Antibody side chains at the U-box domain of PUB22

The target was the U-box domain of PUB22, an E3 ubiquitin-protein ligase from Arabidopsis thaliana. The site lay largely in its loops, with adjoining stretches of helix and strand, and combined hydrophobic side chains, charged residues and exposed backbone.

Target sequence: EIPSFFLCPISLDIMKDPVIVSTGITYDRESIEKWLFSGKKNSCPVTKQVITETDLTPNHTLRRLIQSWCTLNASY

Starting antibody Fv: VH: QVQLVQSGAEVKKPGASVKVSCKASGYDDDFYYIHWVRQAPGQRLEWMGWILPDDGRTRYSQKFQDRVTITRDTSTTTAYMELSSLRSEDTAVYYCALAEVGESGGALSIWGQGTMVTVSS VL: DIVMTQSPDSLAVSLGERATINCKSSQSLLMENTNKYYLAWYQQKPGQPPNLLIYWASTRASGVPDRFSGSGSGTDFTLTISSLQAEDVAVYYCHQSYSLPYTFGGGTKVEIK

Modelled complex:
């Protein structure tokens, strides 16, 4: 069972490069960047508040947790 | 403004396949999921799978995994659901429904009109 | 698979009275990353596709009258119609989008008493 903290709200997959936006929600970088650039969107998908690409902060602790979980669950 | 228009009713024999189309209009980008949900007479709604037209990624209900294929044609903004090896219990109305990426927690905000598929006998 | 259990199966309510529909999930629908409950409610009238009423357990979809409200948390959710109107006669379904396969409740038929 994949912890829900590890899932990107956009891709619905385990995040490879989790980034926190100014609204406090964490997304996979590839997904949120595509949302903002290609999708012509300027808001957090979950909260609808305005965000920008410069508001994407790496979530290093979550990245390490995900990597550790994936190592322990090698079938992933 | 966004509409999902499905292909017409189908009557099939057991063992045949059916392919239902779902054309999306009024939506300019590929940032939505198209889900397929069926409803047999008097039964609850049953989720079959989704496709993300942006890259063609699919996920299927394990119940249907061996028999269902969901595809898309980006040039016509149309998704397709094909169900093979039909049985009488597959008689149902088949719906396509749209969920916007990242919004509403995957709630199905826009629905097609439904396609009745009848498997004879 | 997450089992969605609705109660009652059918409900008769006088015009203008409150209708209450319950939905219970076999596990929590709280998505911890977003802090939202991935629970939706749909209305379906005969011969029509379902129509989204509520998402994230309590957020009313656009165009849905104020008499419809959703509440609940964890595994226990409620749809309330505060003052039943004739056009509210329908079957109501809860739906979870927390994990695959997405699943629906068995439905609650609402009728005028």

None of these antibodies was made or assayed, and their structures and binding outcomes were all computed. Residues are numbered sequentially along each chain. Each design was built on, and compared with, the best so far, called the current lead.

1. Heavy-chain Phe31→Arg/Gly102→Phe with light-chain Leu30→Tyr/Met31→Phe was predicted to bind much more weakly than the starting antibody. Heavy-chain Phe31 had rested against target Lys34, Trp35 and Gly39, and Gly102 had grazed target Pro9, Pro45 and Val46. Both light-chain residues had adjoined target Ser4. The variant could not be placed reliably, so the loss of aromatic packing was only one possible cause.

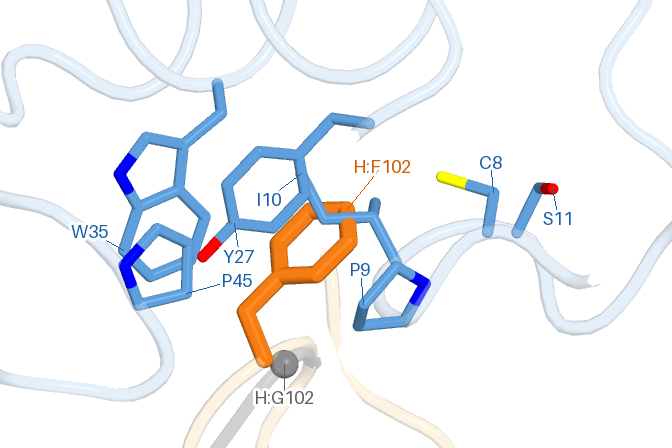
Heavy-chain Gly102→Phe, overlaid on the earlier pose near target Pro9, Trp35 and Pro45, with the old side chain gray, the new one orange and target residues blue. In every panel, a dashed line is a polar contact in that particular model; only those that persist from model to model count as bonds in the text.

2. Heavy-chain Arg57→Ile with light-chain Leu30→Ile was also predicted to bind much more weakly. Arg57 had formed a salt bridge with target Asp13 and a hydrogen bond to the backbone of target Ser11, whereas Leu30 had only brushed target Ser4. Isoleucine's side chain can make neither polar contact, a plausible explanation, although no dependable pose emerged.

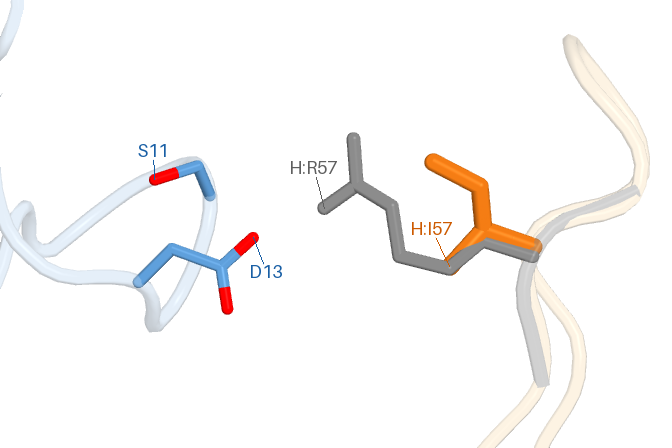
Heavy-chain Arg57→Ile, overlaid on the earlier pose beside target Ser11 and Asp13.

3. With heavy-chain Phe31→Trp and light-chain Tyr102→Asp, the antibody was predicted to bind more weakly. The first swap enlarged the ring that had met target Lys34, Trp35 and Gly39, and the second put a charge where tyrosine had skimmed the hydrophobic target Leu12. Either might have been unfavorable, but the new contacts were uncertain.

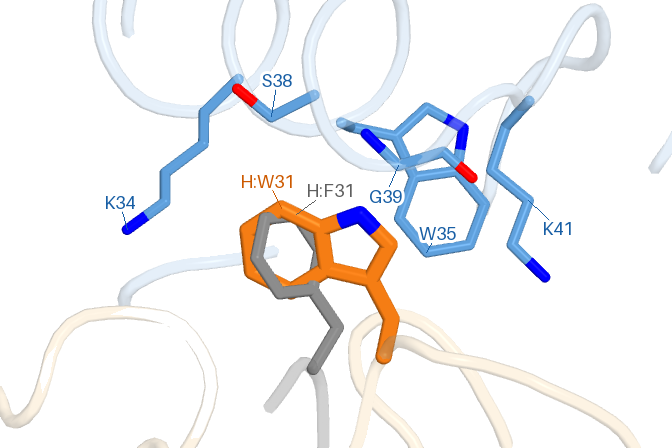
Heavy-chain Phe31→Trp near target Lys34, Trp35 and Gly39.

4. Weaker binding was predicted for heavy-chain Tyr33→Trp/Arg59→Trp. Tyr33 had hydrogen-bonded to the backbone of target Ile10 and leaned on target Leu12, while Arg59 had paired with target Asp13. Tryptophan lacks both tyrosine's hydroxyl and arginine's charge, which may have mattered, though the complex could not be modelled with confidence.

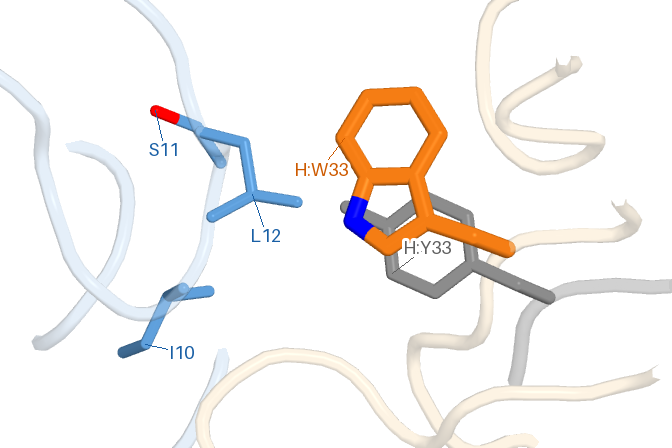
Heavy-chain Tyr33→Trp beside target Ile10, Ser11 and Leu12.

5. Heavy-chain Arg59→Tyr with light-chain Glu32→Gln was predicted to bind more weakly, leaving the starting antibody as the current lead. Glu32 had touched target Phe5 and bonded to target Ser4 through its own backbone, which glutamine could also do. Suspicion therefore fell on removing the charge opposite target Asp13, but there was no reliable pose to confirm this.

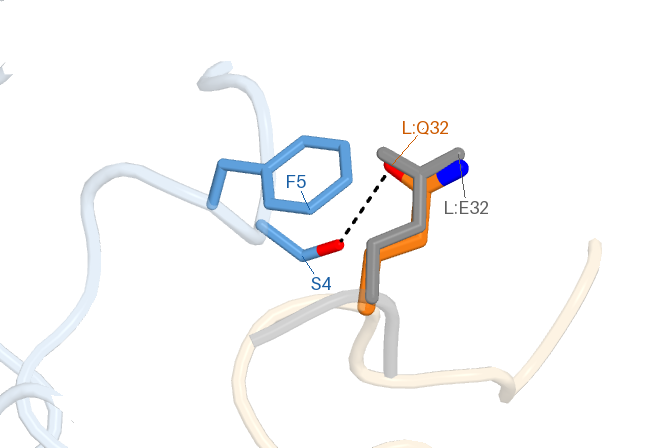
Light-chain Glu32→Gln beside target Ser4 and Phe5.

6. Heavy-chain Glu100→Arg/Gly102→Glu was predicted to bind much more tightly and became the current lead. Where glycine had made only glancing contacts, Glu102 formed a backbone hydrogen bond to target Lys48. Heavy-chain Phe31 also reached target Lys41, and heavy-chain Tyr33 gained a bond to the backbone of target Ser11. Position 100 had no persistent target contact before or after. The pair may have settled their loop, CDR-H3, into a better-fitting shape, but neither swap could be credited alone.

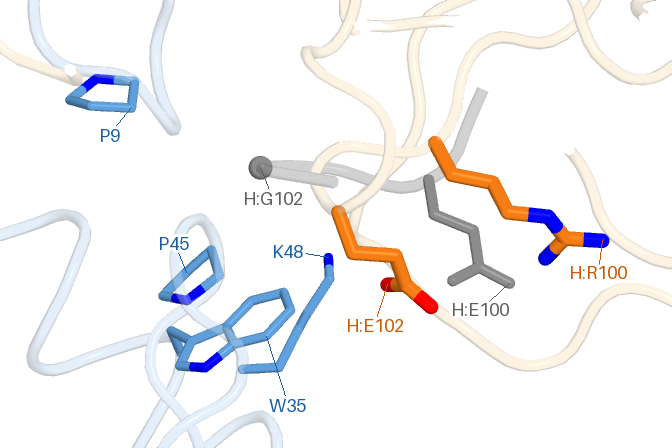
Heavy-chain Glu100→Arg/Gly102→Glu with target Pro9, Trp35, Pro45 and Lys48.

7. Heavy-chain Trp50→Ala with light-chain Trp56→Val was predicted to bind more weakly than the new lead. The tryptophans had lain against target Leu12 and Val46, respectively, and neither smaller residue kept that contact. Amid other rearrangements, heavy-chain Asp54 lost its salt bridge to target Lys34, and heavy-chain Asp55 approached the similarly charged target Glu30. The large rings probably supplied useful hydrophobic cover.

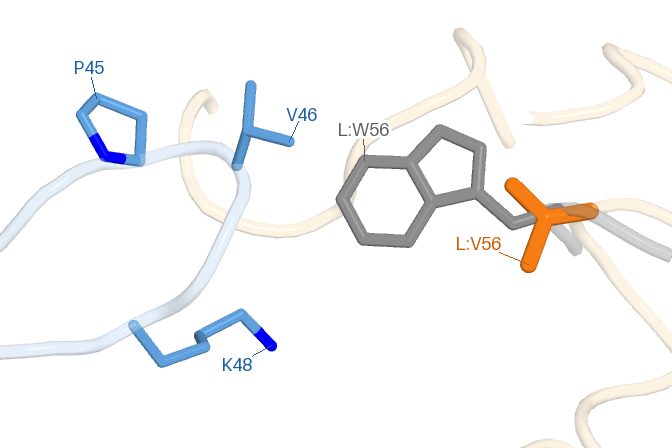
Light-chain Trp56→Val near target Pro45, Val46 and Lys48.

8. Tighter binding was predicted for heavy-chain Leu52→Lys/Ser104→Gly, and both swaps were carried forward. Lys52 just reached target Ile10, whereas leucine had made no lasting contact. Gly104 kept serine's faint contact with target Leu12 but not that with Pro9. These small differences did not explain the gain.

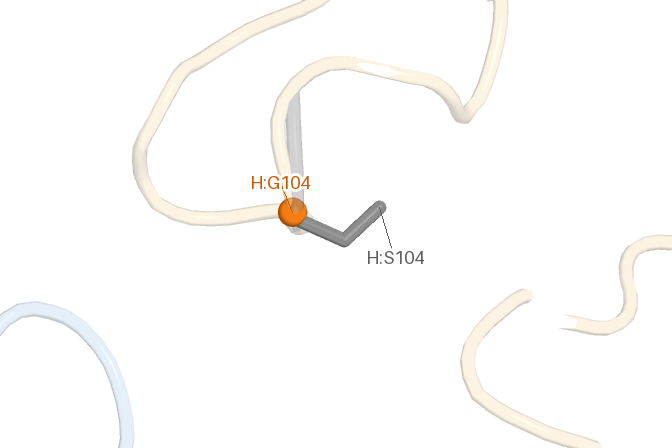
Heavy-chain Ser104→Gly, with no target residue near enough to be drawn.

9. The design carrying heavy-chain Tyr33→Leu and light-chain Asn33→Asp was predicted to bind more weakly. Leucine still met target Leu12 but lost tyrosine's hydrogen bonds to the target backbone at Ile10 and Ser11. Aspartate likewise stayed against target Phe5 but lost asparagine's bonds to the target backbone at Leu7 and Thr26. Neither new side chain normally donates hydrogen bonds, suggesting that packing alone served these stretches of backbone poorly.

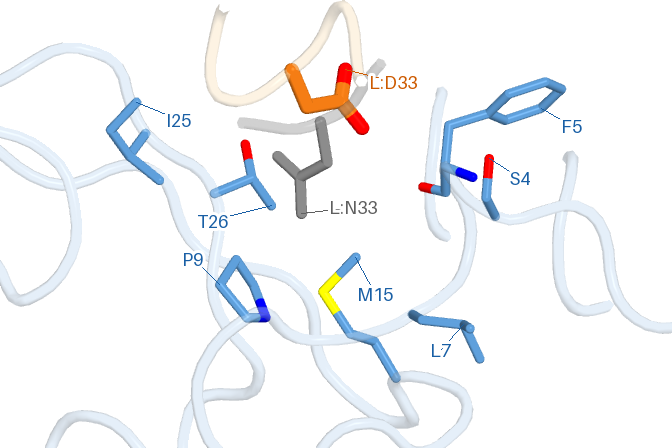
Light-chain Asn33→Asp among target Phe5, Leu7 and Thr26.

10. Heavy-chain Tyr33→Leu/Glu103→Tyr with light-chain Glu32→Thr/Asn33→Asp was predicted to bind much more weakly. The hydrogen bonds from position 33 of each chain again disappeared. Thr32 kept target Phe5 but not the bond to Ser4, and Tyr103 lost a marginal contact with target Lys48. The antibody also shifted, separating heavy-chain Asp29 from target Lys41 and heavy-chain Phe31 from target Trp35 and Gly39, which may have deepened the loss.

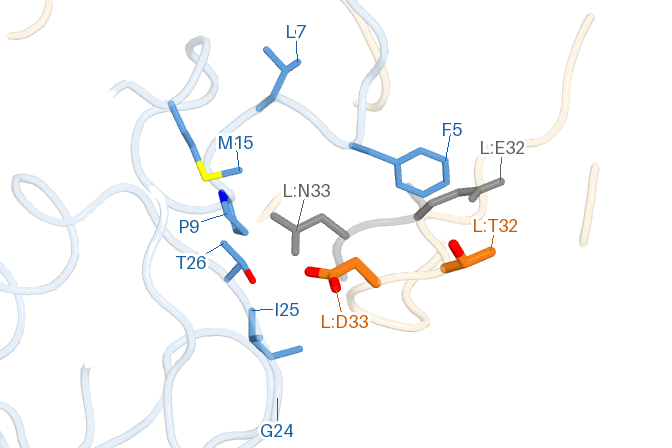
Light-chain Glu32→Thr/Asn33→Asp near target Phe5, Ile25 and Thr26.

11. Much weaker binding was predicted for heavy-chain Asp29→Pro/Phe31→Tyr/Gly104→Arg with light-chain Lys36→Leu. Proline removed the salt bridge to target Lys41. Tyr31 retained target Trp35 and bonded to the backbone of Gly39, but left Lys34 and Lys41, while Leu36 loosened the contact with target Val46. Arg104 newly engaged target Pro9, Val46 and the backbone of Pro45, yet these additions apparently could not compensate.

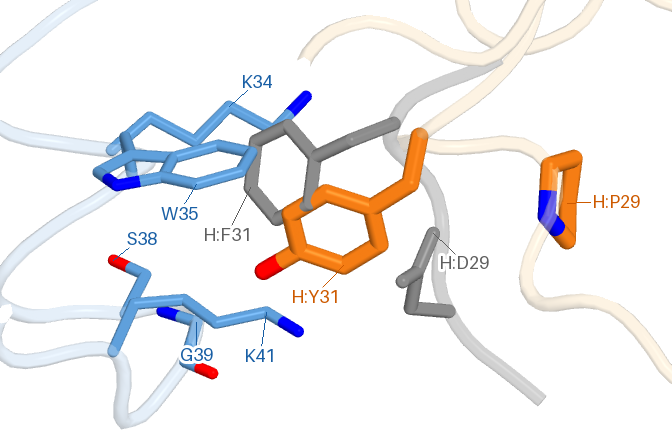
Heavy-chain Asp29→Pro/Phe31→Tyr near target Lys34, Trp35, Gly39 and Lys41.

12. Light-chain Glu32→Leu/Tyr98→His was predicted to bind about as tightly as the current lead and was not retained. Leu32 preserved the contact with target Phe5 without the backbone bond to Ser4, and His98 touched target Ser4 more lightly than tyrosine had. Those contacts with Ser4 therefore seemed to contribute little.

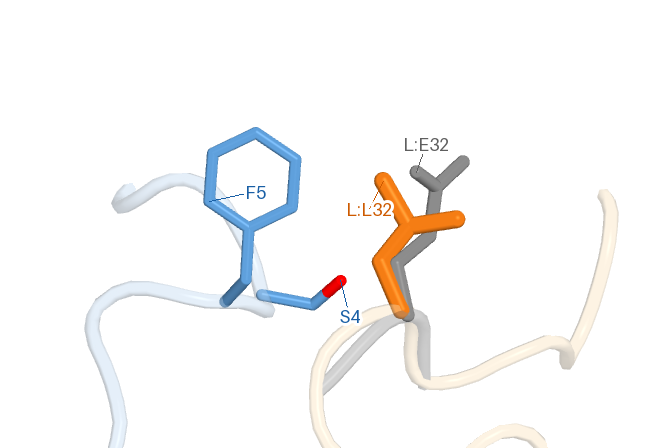
Light-chain Glu32→Leu beside target Ser4 and Phe5.

13. Heavy-chain Glu103→Leu with light-chain Glu32→Leu left predicted binding essentially unchanged, and the current lead stood. Leu103 gave up a slight contact with target Lys48, while Leu32 this time kept both the backbone bond to target Ser4 and the packing against Phe5. Neither negative charge appeared necessary.

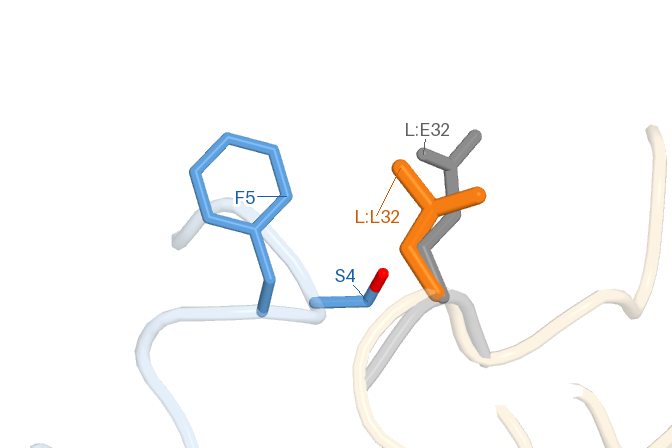
Light-chain Glu32→Leu in this design, with target Ser4 and Phe5.

14. Heavy-chain Tyr33→Arg/Arg57→Pro with light-chain Asn33→Arg/Tyr98→Trp was predicted to bind much more weakly. Pro57 lost target Ser11 and Asp13; heavy-chain Arg33 engaged both but abandoned target Ile10 and Leu12. Light-chain Arg33 bonded to the target backbone at Phe5, Leu7 and Thr26, and Trp98 spread across target Ser4, Leu7 and Leu12. However, the pose moved, parting heavy-chain Asp29 from target Lys41 and heavy-chain Phe31 from target Lys34 and Trp35. The local gains seemingly came at the expense of the overall fit.

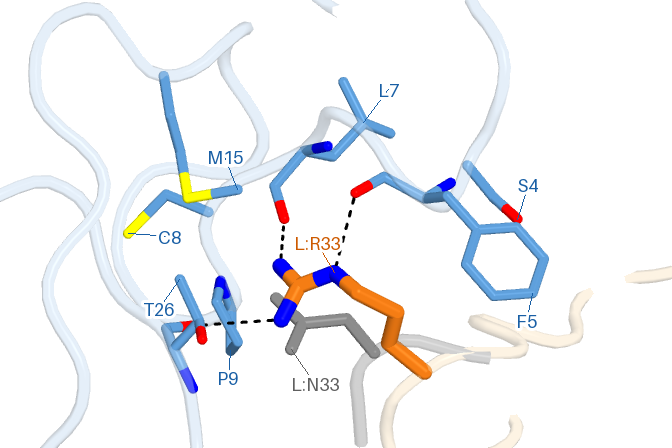
Light-chain Asn33→Arg among target Phe5, Leu7 and Thr26.

15. With heavy-chain Arg59→His/Gly105→Tyr, the antibody was predicted to bind more weakly. Tyr105 made fuller contact with target Leu12 than glycine had, but the salt bridges to target Asp13 vanished from both position 59 and the unchanged heavy-chain Arg57. As in the earlier swaps of Arg59, losing positive charge at this acidic spot was a likely cost.

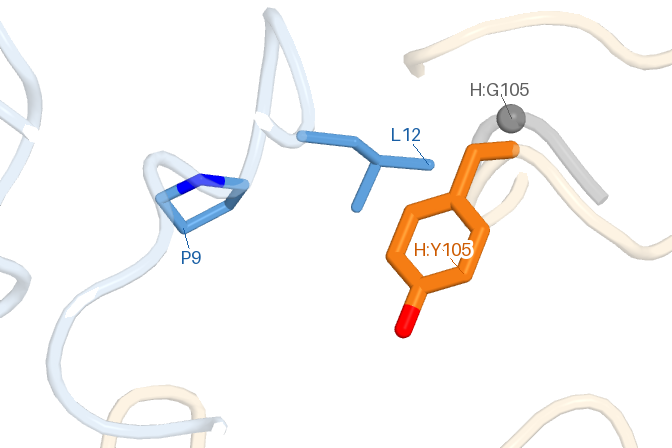
Heavy-chain Gly105→Tyr near target Pro9 and Leu12.

16. Heavy-chain Glu102→Asp/Gly104→Ala with light-chain Glu32→Asp/Asn33→Leu was predicted to bind more weakly. Asp102 kept the backbone bond to target Lys48 and added contacts with Trp35 and Pro45, whereas Ala104 and Asp32 disengaged from the target. Leu33 remained against target Phe5 but lost the bonds to Leu7 and Thr26. This again suggested a role for a hydrogen-bond donor there, although the swap was not isolated.

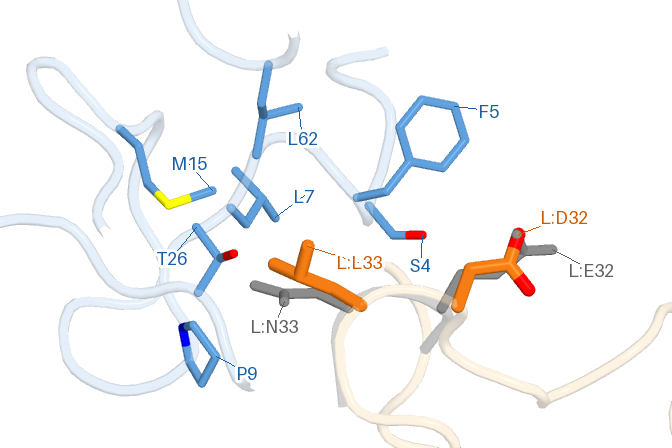
Light-chain Glu32→Asp/Asn33→Leu near target Ser4, Phe5, Leu7 and Thr26.

17. Little change in binding was predicted for heavy-chain Glu103→Leu with light-chain Leu30→Phe, and the design was set aside. Leu103 grazed target Lys48 as glutamate had, and Phe30 lost only a tenuous contact with target Ser4. Both positions appeared peripheral.

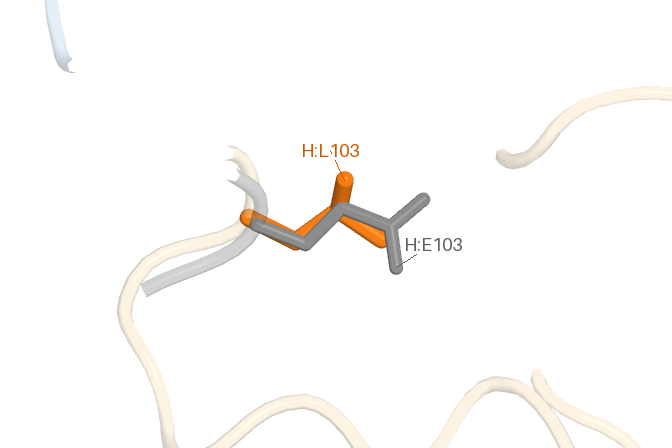
Heavy-chain Glu103→Leu, with no target residue close enough to be shown.

18. Light-chain Leu30→Phe/Met31→Asn/Asn35→Gly/Tyr37→Asn was predicted to bind more tightly and became the current lead. Asn31 lay against target Phe5, whereas methionine had met Ser4, and the other new residues made no sustained target contact. Light-chain Asn33 settled against target Thr26, and light-chain Tyr98 gained a backbone bond to target Ser4. Meanwhile, light-chain Glu32 and Asn33 lost their respective bonds to target Ser4 and Leu7. A reshaped CDR-L1 loop may have fitted better, but no single swap could be credited.

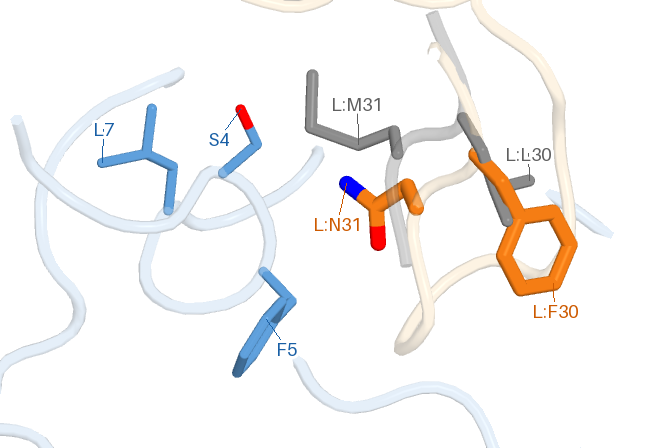
Light-chain Leu30→Phe/Met31→Asn beside target Ser4, Phe5 and Leu7.

Design 18 was the best overall, with a confidently modelled interface, and was predicted to bind much more tightly than the starting antibody. It combined heavy-chain Leu52→Lys/Glu100→Arg/Gly102→Glu/Ser104→Gly with light-chain Leu30→Phe/Met31→Asn/Asn35→Gly/Tyr37→Asn.

Final sequence: VH: QVQLVQSGAEVKKPGASVKVSCKASGYDDDFYYIHWVRQAPGQRLEWMGWIKPDDGRTRYSQKFQDRVTITRDTSTTTAYMELSSLRSEDTAVYYCALARVEEGGGALSIWGQGTMVTVSS VL: DIVMTQSPDSLAVSLGERATINCKSSQSLFNENTGKNYLAWYQQKPGQPPNLLIYWASTRASGVPDRFSGSGSGTDFTLTISSLQAEDVAVYYCHQSYSLPYTFGGGTKVEIK

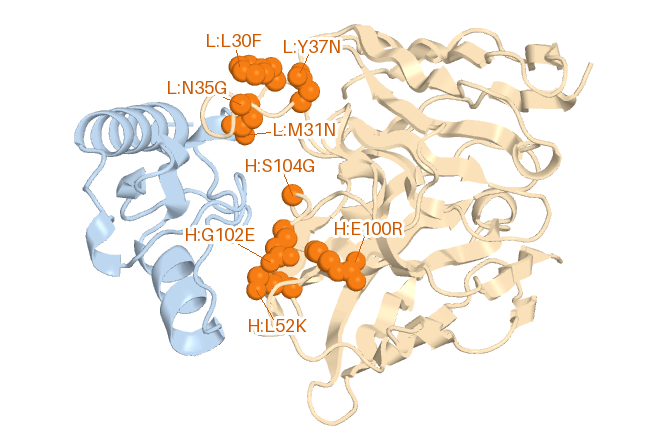
The final complex, with the target pale blue, the antibody pale orange and side chains that differ from the start shown as orange spheres.

Because swaps were always made in groups, preferences at single positions remained inferences. Along the target loop from Ile10 to Asp13, the predictions favored heavy-chain Tyr33 for combining packing with bonds to the target backbone, a large hydrophobic ring at heavy-chain 50 against Leu12, and arginines at heavy-chain 57 and 59 opposite Asp13. Around target Trp35, they favored phenylalanine at heavy-chain 31 and retained the hydrophobic heavy-chain Val101, with heavy-chain Asp29 and Asp54 pairing with target Lys41 and Lys34. In CDR-H3, they favored Arg100 together with Glu102, whose backbone bonded to target Lys48.

On the light chain, the predictions favored a small, neutral hydrogen-bond donor at position 33, facing the backbone of target Thr26. Positions 31 to 33 covered target Phe5, while Thr34, Lys36 and Trp56 covered target Val46. Light-chain 30 tolerated phenylalanine, and light-chain 32 and heavy-chain 103 tolerated leucine. The predictions disfavored designs that removed the salt bridges to target Asp13 or Lys41, shrank the interface tryptophans, or replaced heavy-chain Phe31 or residue 33 of either chain, even when new contacts formed elsewhere.